Biochemist: The site on this XRE family transcriptional regulator mixes charged arginines and polar side chains with a little hydrophobic surface. How does an antibody Fv pay for stripping water from all that?

Structural biologist: By offering replacement charges and hydrogen bonds while fitting the nonpolar parts closely. Every structure and outcome here is computed, with nothing measured in a lab.

Biochemist: The target sequence is: MVKATSITNSIRGLRFEHGEMTQADLARQVGVTRQTIIAIEQGRYSPSLEVAFQIARVFNRPLDEVFQYPAGPTPPASPAPPTPGGRS

The starting Fv is: VH: EVQLVQSGAEVKKPGASVKVSCKASGYTFTDYFLYWVRQAPGQGLEWIGEILVEFGATNFNEKFKSRATLTVDTSTSTAYLELSSLRSEDTAVYYCARGFDDYYWGQGTLVTVSS VL: DIQMTQSPSSLSASVGDRVTITCKASQNIYKDLAWFQQKPGKAPKGLIRSATTLESGVPSRFSGSGSGTDFTLTISSLQPEDFATYYCQQYGTATSTFGQGTKVEIK

The two are predicted to dock like this:
Amino acid sequence: MVKATSITNSIRGLRFEHGEMTQADLARQVGVTRQTIIAIEQGRYSPSLEVAFQIARVFNRPLDEVFQYPAGPTPPASPAPPTPGGRS
Amino acid sequence: EVQLVQSGAEVKKPGASVKVSCKASGYTFTDYFLYWVRQAPGQGLEWIGEILVEFGATNFNEKFKSRATLTVDTSTSTAYLELSSLRSEDTAVYYCARGFDDYYWGQGTLVTVSS
Amino acid sequence: DIQMTQSPSSLSASVGDRVTITCKASQNIYKDLAWFQQKPGKAPKGLIRSATTLESGVPSRFSGSGSGTDFTLTISSLQPEDFATYYCQQYGTATSTFGQGTKVEIK
Repeated sequence: MVKATSITNSIRGLRFEHGEMTQADLARQVGVTRQTIIAIEQGRYSPSLEVAFQIARVFNRPLDEVFQYPAGPTPPASPAPPTPGGRS
Repeated sequence: EVQLVQSGAEVKKPGASVKVSCKASGYTFTDYFLYWVRQAPGQGLEWIGEILVEFGATNFNEKFKSRATLTVDTSTSTAYLELSSLRSEDTAVYYCARGFDDYYWGQGTLVTVSS
Repeated sequence: DIQMTQSPSSLSASVGDRVTITCKASQNIYKDLAWFQQKPGKAPKGLIRSATTLESGVPSRFSGSGSGTDFTLTISSLQPEDFATYYCQQYGTATSTFGQGTKVEIK
């Protein structure tokens, strides 16, 4: 497994469901190159959060229906965030 | 006309590093992946890694990950492969290539590693 | 990594023969496969992208087929200039791999 990203996605299927949208069409709508869309689909590049949301908006889907992380749909429990500069 | 012109042949000793350049012309450099492949004498093609030029993002064959560095200079439309800790098994022709659409390959750069 | 098993490793054929070369991927790569031709002392040349799409300037006697894990390059009528080694390449994941190559010799 290449360690560039563990995020998977459903973009290929979503493009076909949306009028057989091409990678070039999706790239144009998001403002990235066609090969960047190819890279994202193939797990070669993890997009910025903003680009990920832009892709999800093209498909009118929640982000987690477009991109998935392999630890499952619920992230591991996090410790409480640190208190900035102060005490509890 | 798309062209990928590589730097000249190199002779190196074991333990040294080599940096091969690949100057692109005839297309928008930032629109494409650029990948590197090598071919040892009498052997097949071996993928080294790639760079998504738009963002500088890289992926590597695990075999090379600890020794290879891929960079680009978008102001000169030039990509670079640096391979460190060379050994005799690294003797090969090294190619750069533009991927995914209408493939174009550089002419190759022979790197010879010998004592 | 996805293993690409290319067969045969070599073959001999006569001018005019139909030649087929196969690549098998160790997992589904959809149609993310390219074919290349390499002549001795030369850089590889692209023939097919996306499993079936002919590159510009490639003669129509070359064709590609397949999807998923099984892919075929066909030369419908072998010509003397088709003596070369042929490689498949998968690019369906972040780690690309090549098949071992098939050397085609003209009788």

Numbering runs sequentially along each chain, with no antibody scheme. What touches what?

Structural biologist: I'll call binder residues heavy or light; the rest are the target's. The heavy loops cover helical Arg34, Gln35, Thr36, Ile38 and Ala39, plus loop residues Thr33 and Tyr45. Light CDR-L1 meets Arg12, and both chains converge on Arg44. Each round is compared with the reference, our best design so far.

Biochemist: If we make heavy p.Leu52Tyr + p.Phe100Leu + p.Asp101Leu, do we lose affinity?

Structural biologist: Yes, predicted affinity falls sharply. In the reference, heavy Leu52 rests against Thr36 and Tyr45, heavy Phe100 against Gln35, Ile38 and Arg44, and heavy Asp101 forms a salt bridge with Arg34. The variant has no reliable pose. Removing that charge could be costly, but I can't separate the mutations.

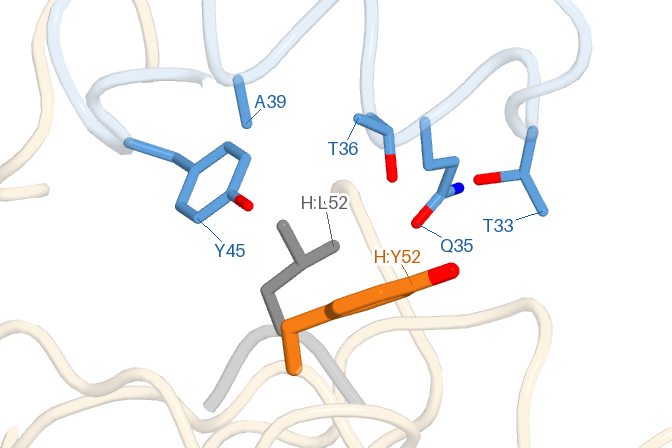
Heavy p.Leu52Tyr laid onto the reference pose near Thr36 and Tyr45, with the old side chain gray, the new one orange and target residues blue. In every panel, a dashed line is a polar contact in that particular model; some don't hold up in repeat predictions, and the text doesn't count them.

Biochemist: Your verdict on light p.Ser96Lys: help, hindrance or neither?

Structural biologist: A major hindrance to predicted binding. Light Ser96, in CDR-L3, only grazes Arg44, and with lysine the complex can't be placed confidently. A long, positive side chain beside an arginine plausibly brings both crowding and repulsion.

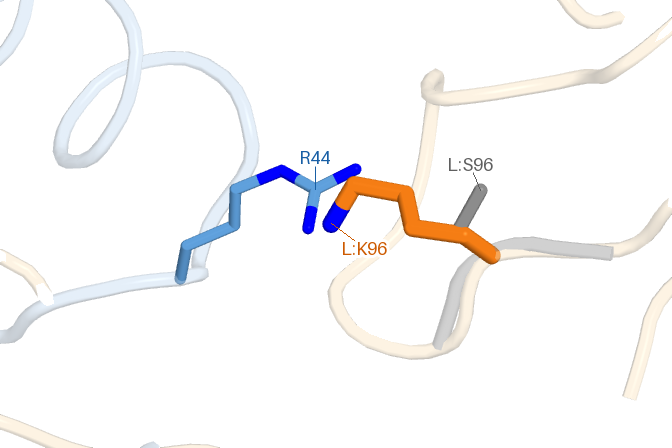
Light p.Ser96Lys laid onto the reference pose beside Arg44.

Biochemist: Does heavy p.Tyr32Pro + p.Leu52Ser + light p.Thr93Arg weaken or strengthen the association?

Structural biologist: It weakens it greatly in the model. Heavy Tyr32 lies against Gln35, and the backbone of light Thr93 hydrogen-bonds to Arg44. Proline and serine offer less packing surface, while arginine adds positive charge near Arg44. With no trustworthy pose, these remain suspicions.

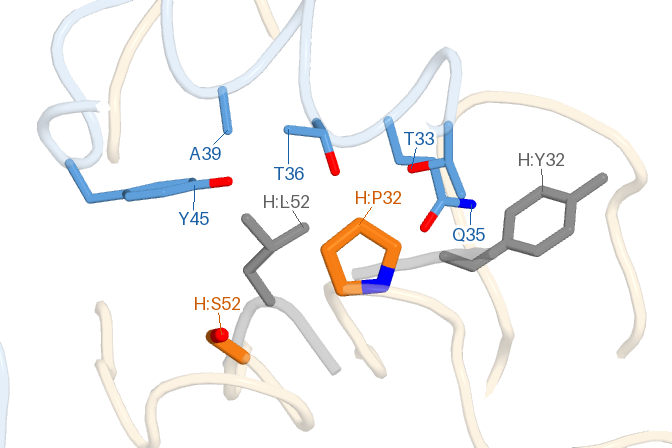
Heavy p.Leu52Ser and p.Tyr32Pro near Gln35, Thr36 and Tyr45.

Biochemist: With heavy p.Tyr32Trp + p.Phe100Leu + light p.Tyr30Glu, do we lose affinity?

Structural biologist: No, we are predicted to gain it, and this becomes the reference. Heavy Trp32 keeps the packing on Gln35. Heavy Leu100 sits against Ile38 and Ala39, its backbone bonding to Gln35. Light Glu30 replaces tyrosine's packing on Arg12 with a salt bridge, alongside light Asp32.

Nearby, heavy Asp31 reaches Thr33, and heavy Asp101 takes up a hydrogen bond to Gln35 as heavy Gly99 loses one. Light Tyr91 trades its bond to Gln42 for packing. The charge pairing is attractive, but the credit belongs to the whole set.

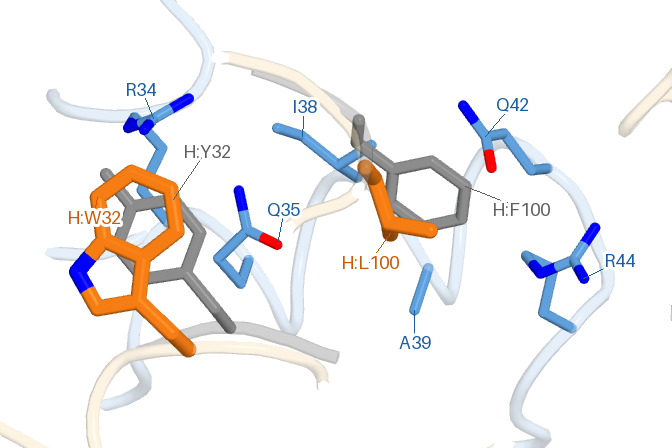
Heavy p.Phe100Leu and p.Tyr32Trp near Gln35, Ile38 and Ala39, with the old binder laid onto the new pose.

Biochemist: Is heavy p.Ala57Ser a help, a hindrance or neither?

Structural biologist: A predicted help, so we carry it forward. Both residues, in CDR-H2, lean on Tyr45. Serine adds a hydroxyl with little bulk, but no new hydrogen bond to the target appears, so the contacts don't explain the gain.

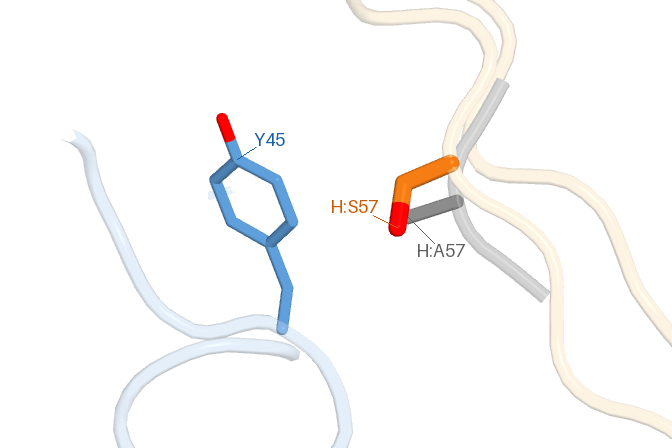
Heavy p.Ala57Ser beside Tyr45.

Biochemist: Does heavy p.Phe33Leu weaken or strengthen the association?

Structural biologist: It strengthens the modelled association and joins the reference. Heavy Phe33, in CDR-H1, packs against Ala39, whereas leucine merely brushes Gln35. Perhaps the smaller side chain lets its neighbours settle against the helix, though that is an inference.

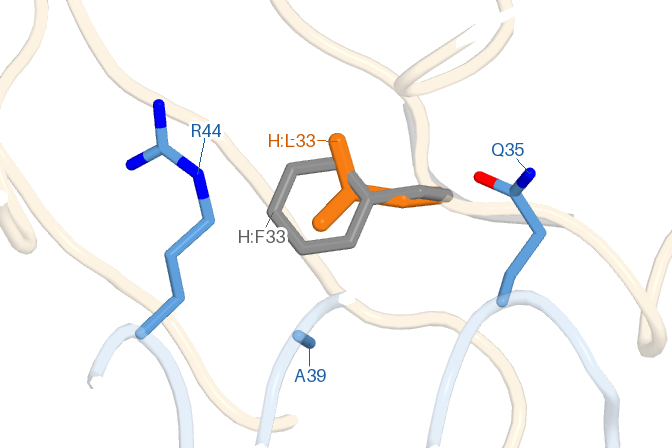
Heavy p.Phe33Leu near Gln35, Ala39 and Arg44.

Biochemist: If we shorten an acid with heavy p.Glu54Asp, does affinity drop?

Structural biologist: Yes, the computed drop is large. Heavy Glu54 lies along Val32 and Thr33, hydrogen-bonding to the Thr33 backbone and both the Thr33 and Thr36 side chains. Aspartate keeps the side-chain bonds but loses the backbone bond and Val32. Heavy Phe55 also leaves Tyr45, although heavy Glu50 gains a bond there. The charge is unchanged, so reach probably matters. We keep glutamate.

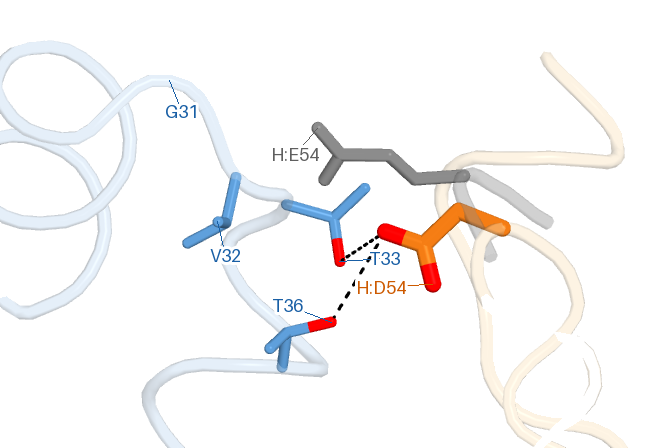
Heavy p.Glu54Asp near Val32, Thr33 and Thr36.

Biochemist: And your verdict on heavy p.Asp31Thr?

Structural biologist: A severe hindrance, the prediction says. Both side chains contact Thr33, so the contacts leave this unexplained. Losing negative charge near an arginine-rich site might contribute, as might threonine's branching.

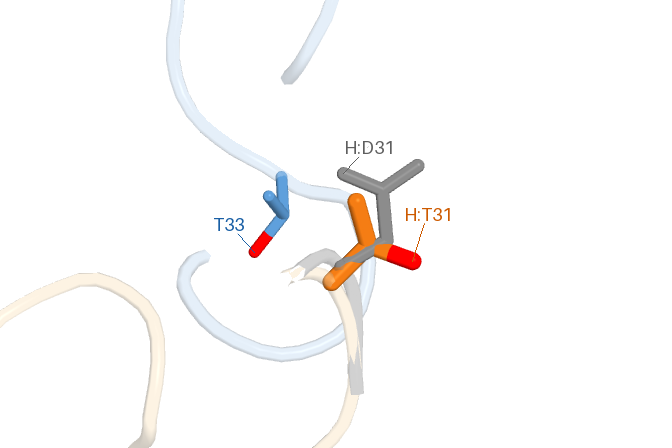
Heavy p.Asp31Thr beside Thr33.

Biochemist: Which way does heavy p.Asp101Asn + light p.Asp32Gln + p.Thr93Arg move the association?

Structural biologist: Toward much weaker predicted binding, with no dependable pose. In the reference, heavy Asp101 pairs with Arg34 and light Asp32 with Arg12. Amides can hydrogen-bond but cannot form those salt bridges, and the new arginine sits near Arg44. All these changes make the binder more positive, a likely problem here.

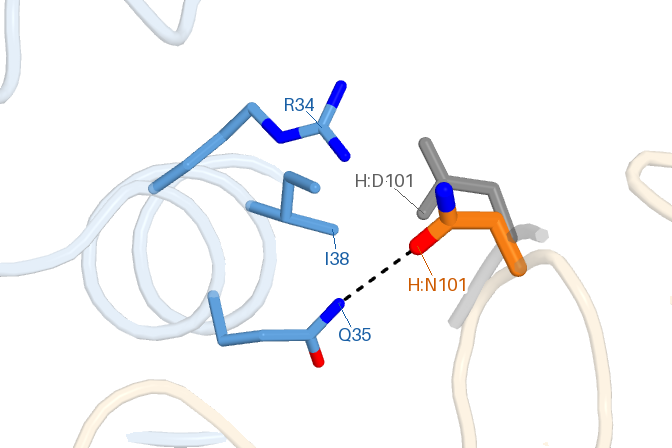
Heavy p.Asp101Asn near Arg34, Gln35 and Ile38.

Biochemist: Do we lose affinity with heavy p.Thr30Ser + p.Leu100Arg + light p.Glu30Asp?

Structural biologist: Yes, heavily, by prediction, and the pose is uncertain. Heavy Thr30 hardly reaches Thr33, but heavy Leu100 by now nestles against Ile38, Ala39 and Arg44, an awkward place for a positive charge. Shortening light Glu30 could also strain its bridge to Arg12. No single cause is isolated.

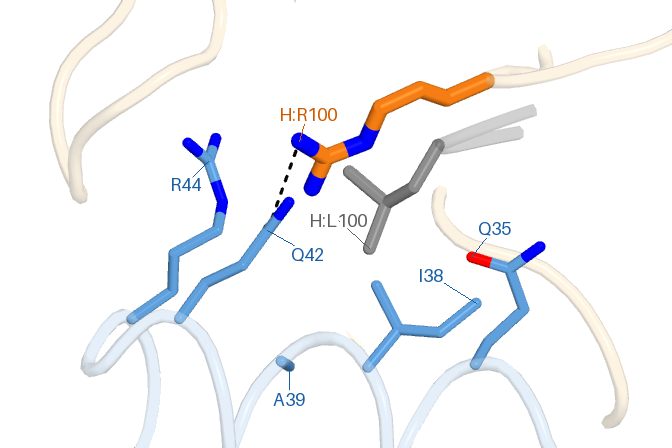
Heavy p.Leu100Arg near Ile38, Ala39 and Arg44.

Biochemist: Would light p.Tyr91Gln help, hinder or do neither?

Structural biologist: It helps predicted binding and becomes the reference. Light Tyr91 packs on Gln42; with glutamine, the backbone at this position hydrogen-bonds to Arg44. Light Ser96 also bonds to Arg44, and light Asp32 now contacts Gln42. Removing the ring seems to let CDR-L3 gather around the arginine.

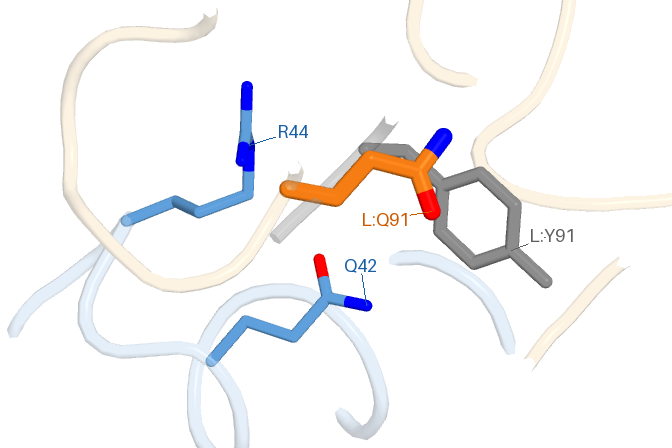
Light p.Tyr91Gln near Gln42 and Arg44.

Biochemist: Does heavy p.Glu50Ser + p.Ser57His + light p.Ala94Phe weaken or strengthen the association?

Structural biologist: It weakens it in the model, so the reference stands. Heavy His57 keeps the Tyr45 contact and bonds to the Arg44 backbone, while light Phe94 packs on Arg44, which alanine only skims. But heavy Ser50 gives up the salt bridge to Arg44, and light Gln91 and light Thr93 lose their backbone bonds to it. The additions apparently don't repay those losses.

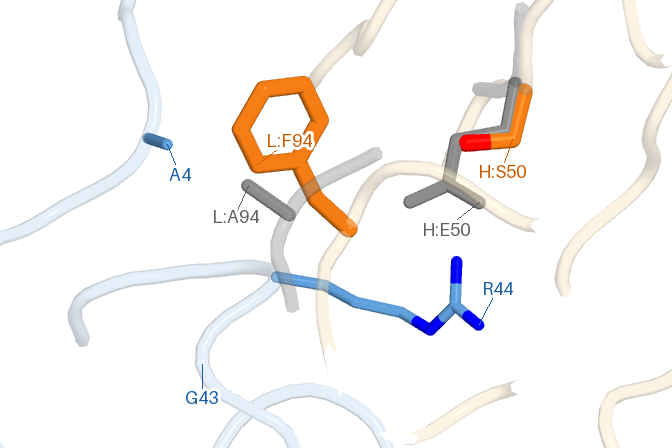
Light p.Ala94Phe and heavy p.Glu50Ser near Gly43 and Arg44.

Biochemist: If we make heavy p.Asp31Leu + p.Leu52Gly + p.Gly99Gln, is affinity lost?

Structural biologist: Yes, the expected loss is steep, and no convincing pose emerges. This removes the acid beside Thr33 and the side chain against Thr36 and Tyr45, and adds bulk where heavy Gly99 just reaches Gln35. Any of these could contribute.

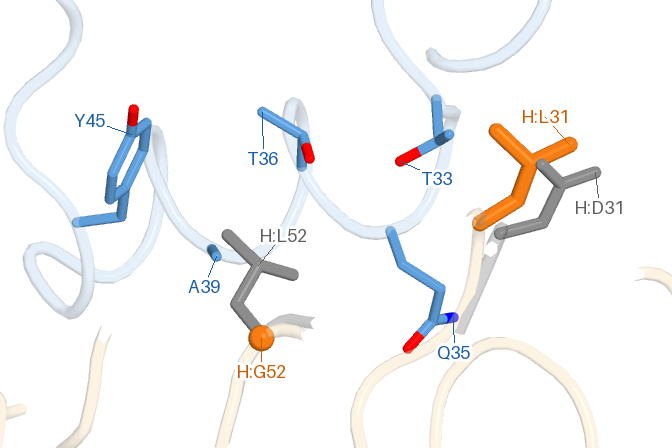
Heavy p.Asp31Leu and p.Leu52Gly laid onto the reference pose near Thr33, Thr36 and Tyr45.

Biochemist: How do you judge heavy p.Glu50Tyr?

Structural biologist: A hindrance to computed binding. Tyrosine packs on Arg44 and bonds to its backbone, but the salt bridge goes, as does heavy Asn59's bond to that backbone. At Gln42, light Gln91 gains a bond while light Asp32 loses contact. Together with the serine variant, this suggests Arg44 prefers a countercharge here.

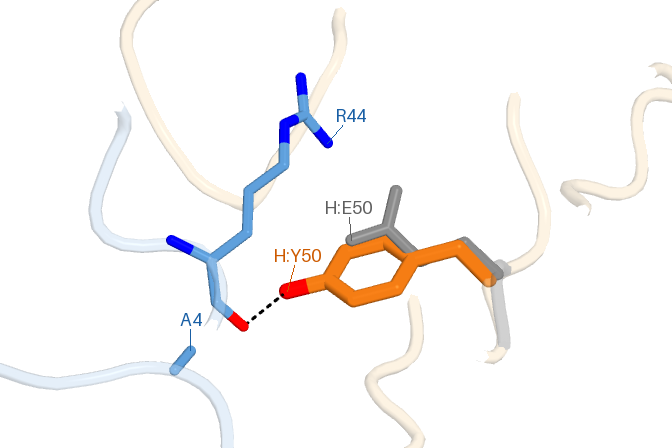
Heavy p.Glu50Tyr near Ala4 and Arg44.

Biochemist: Is the association weaker or stronger with heavy p.Leu52Tyr + p.Ser57Thr + light p.Glu30Asp?

Structural biologist: Far weaker, as modelled. Heavy Tyr52 keeps Tyr45 but swaps Thr36 for Ala39, and heavy Thr57 scarcely meets Tyr45. Light Asp30 loses the salt bridge to Arg12, presumably falling short, and light Ser96 no longer bonds to Arg44. The blame can't be divided.

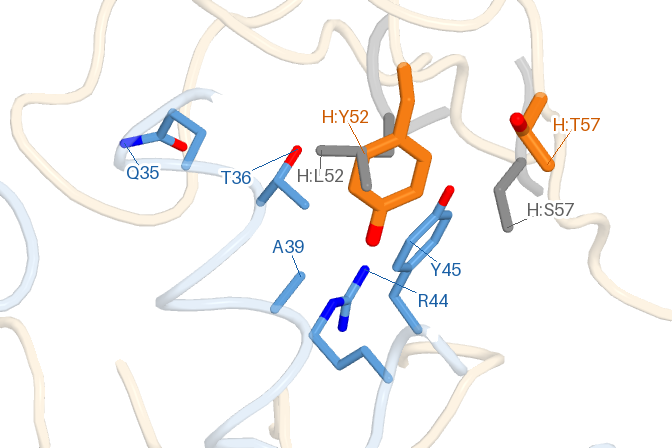
Heavy p.Leu52Tyr and p.Ser57Thr near Thr36, Ala39 and Tyr45.

Biochemist: Which design comes out best overall?

Structural biologist: The one carrying heavy p.Tyr32Trp + p.Phe33Leu + p.Ala57Ser + p.Phe100Leu + light p.Tyr30Glu + p.Tyr91Gln. Its interface is confidently modelled, and its predicted binding is far better than the start's.

Its sequence is: VH: EVQLVQSGAEVKKPGASVKVSCKASGYTFTDWLLYWVRQAPGQGLEWIGEILVEFGSTNFNEKFKSRATLTVDTSTSTAYLELSSLRSEDTAVYYCARGLDDYYWGQGTLVTVSS VL: DIQMTQSPSSLSASVGDRVTITCKASQNIEKDLAWFQQKPGKAPKGLIRSATTLESGVPSRFSGSGSGTDFTLTISSLQPEDFATYYCQQQGTATSTFGQGTKVEIK

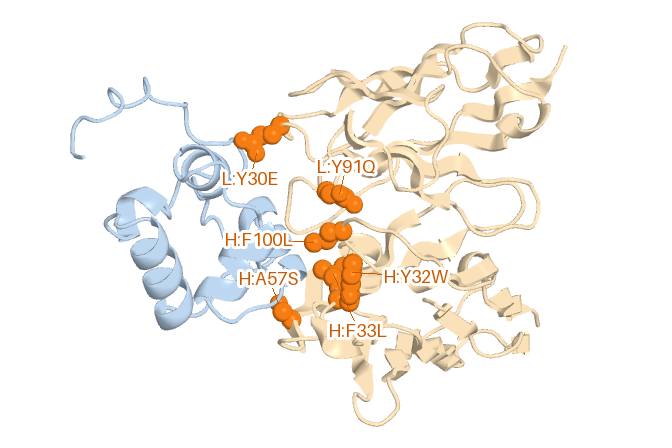
The final complex, with the target pale blue, the binder pale orange and side chains that differ from the start as orange spheres.

Biochemist: So what does this target want from a binder?

Structural biologist: The predictions favor acids facing its arginines: heavy Glu50 at Arg44, heavy Asp101 at Arg34, and light Glu30 and light Asp32 at Arg12. Beside Thr33, they favor heavy Asp31 and the full reach of heavy Glu54. Arg44 also takes hydrogen bonds from heavy Asn59, light Ser96 and the backbones of light Gln91 and light Thr93.

For packing, the best design puts heavy Trp32 on Gln35, heavy Leu100 on Ile38 and Ala39, and heavy Leu52 and heavy Phe55 on Thr36 and Tyr45, although those choices aren't tested singly. Single mutations support serine at heavy 57, and leucine at heavy 33 and glutamine at light 91 over aromatic rings. The predictions argue against adding positive charge near Arg44, shortening the contacting glutamates, or trading a salt bridge for extra packing.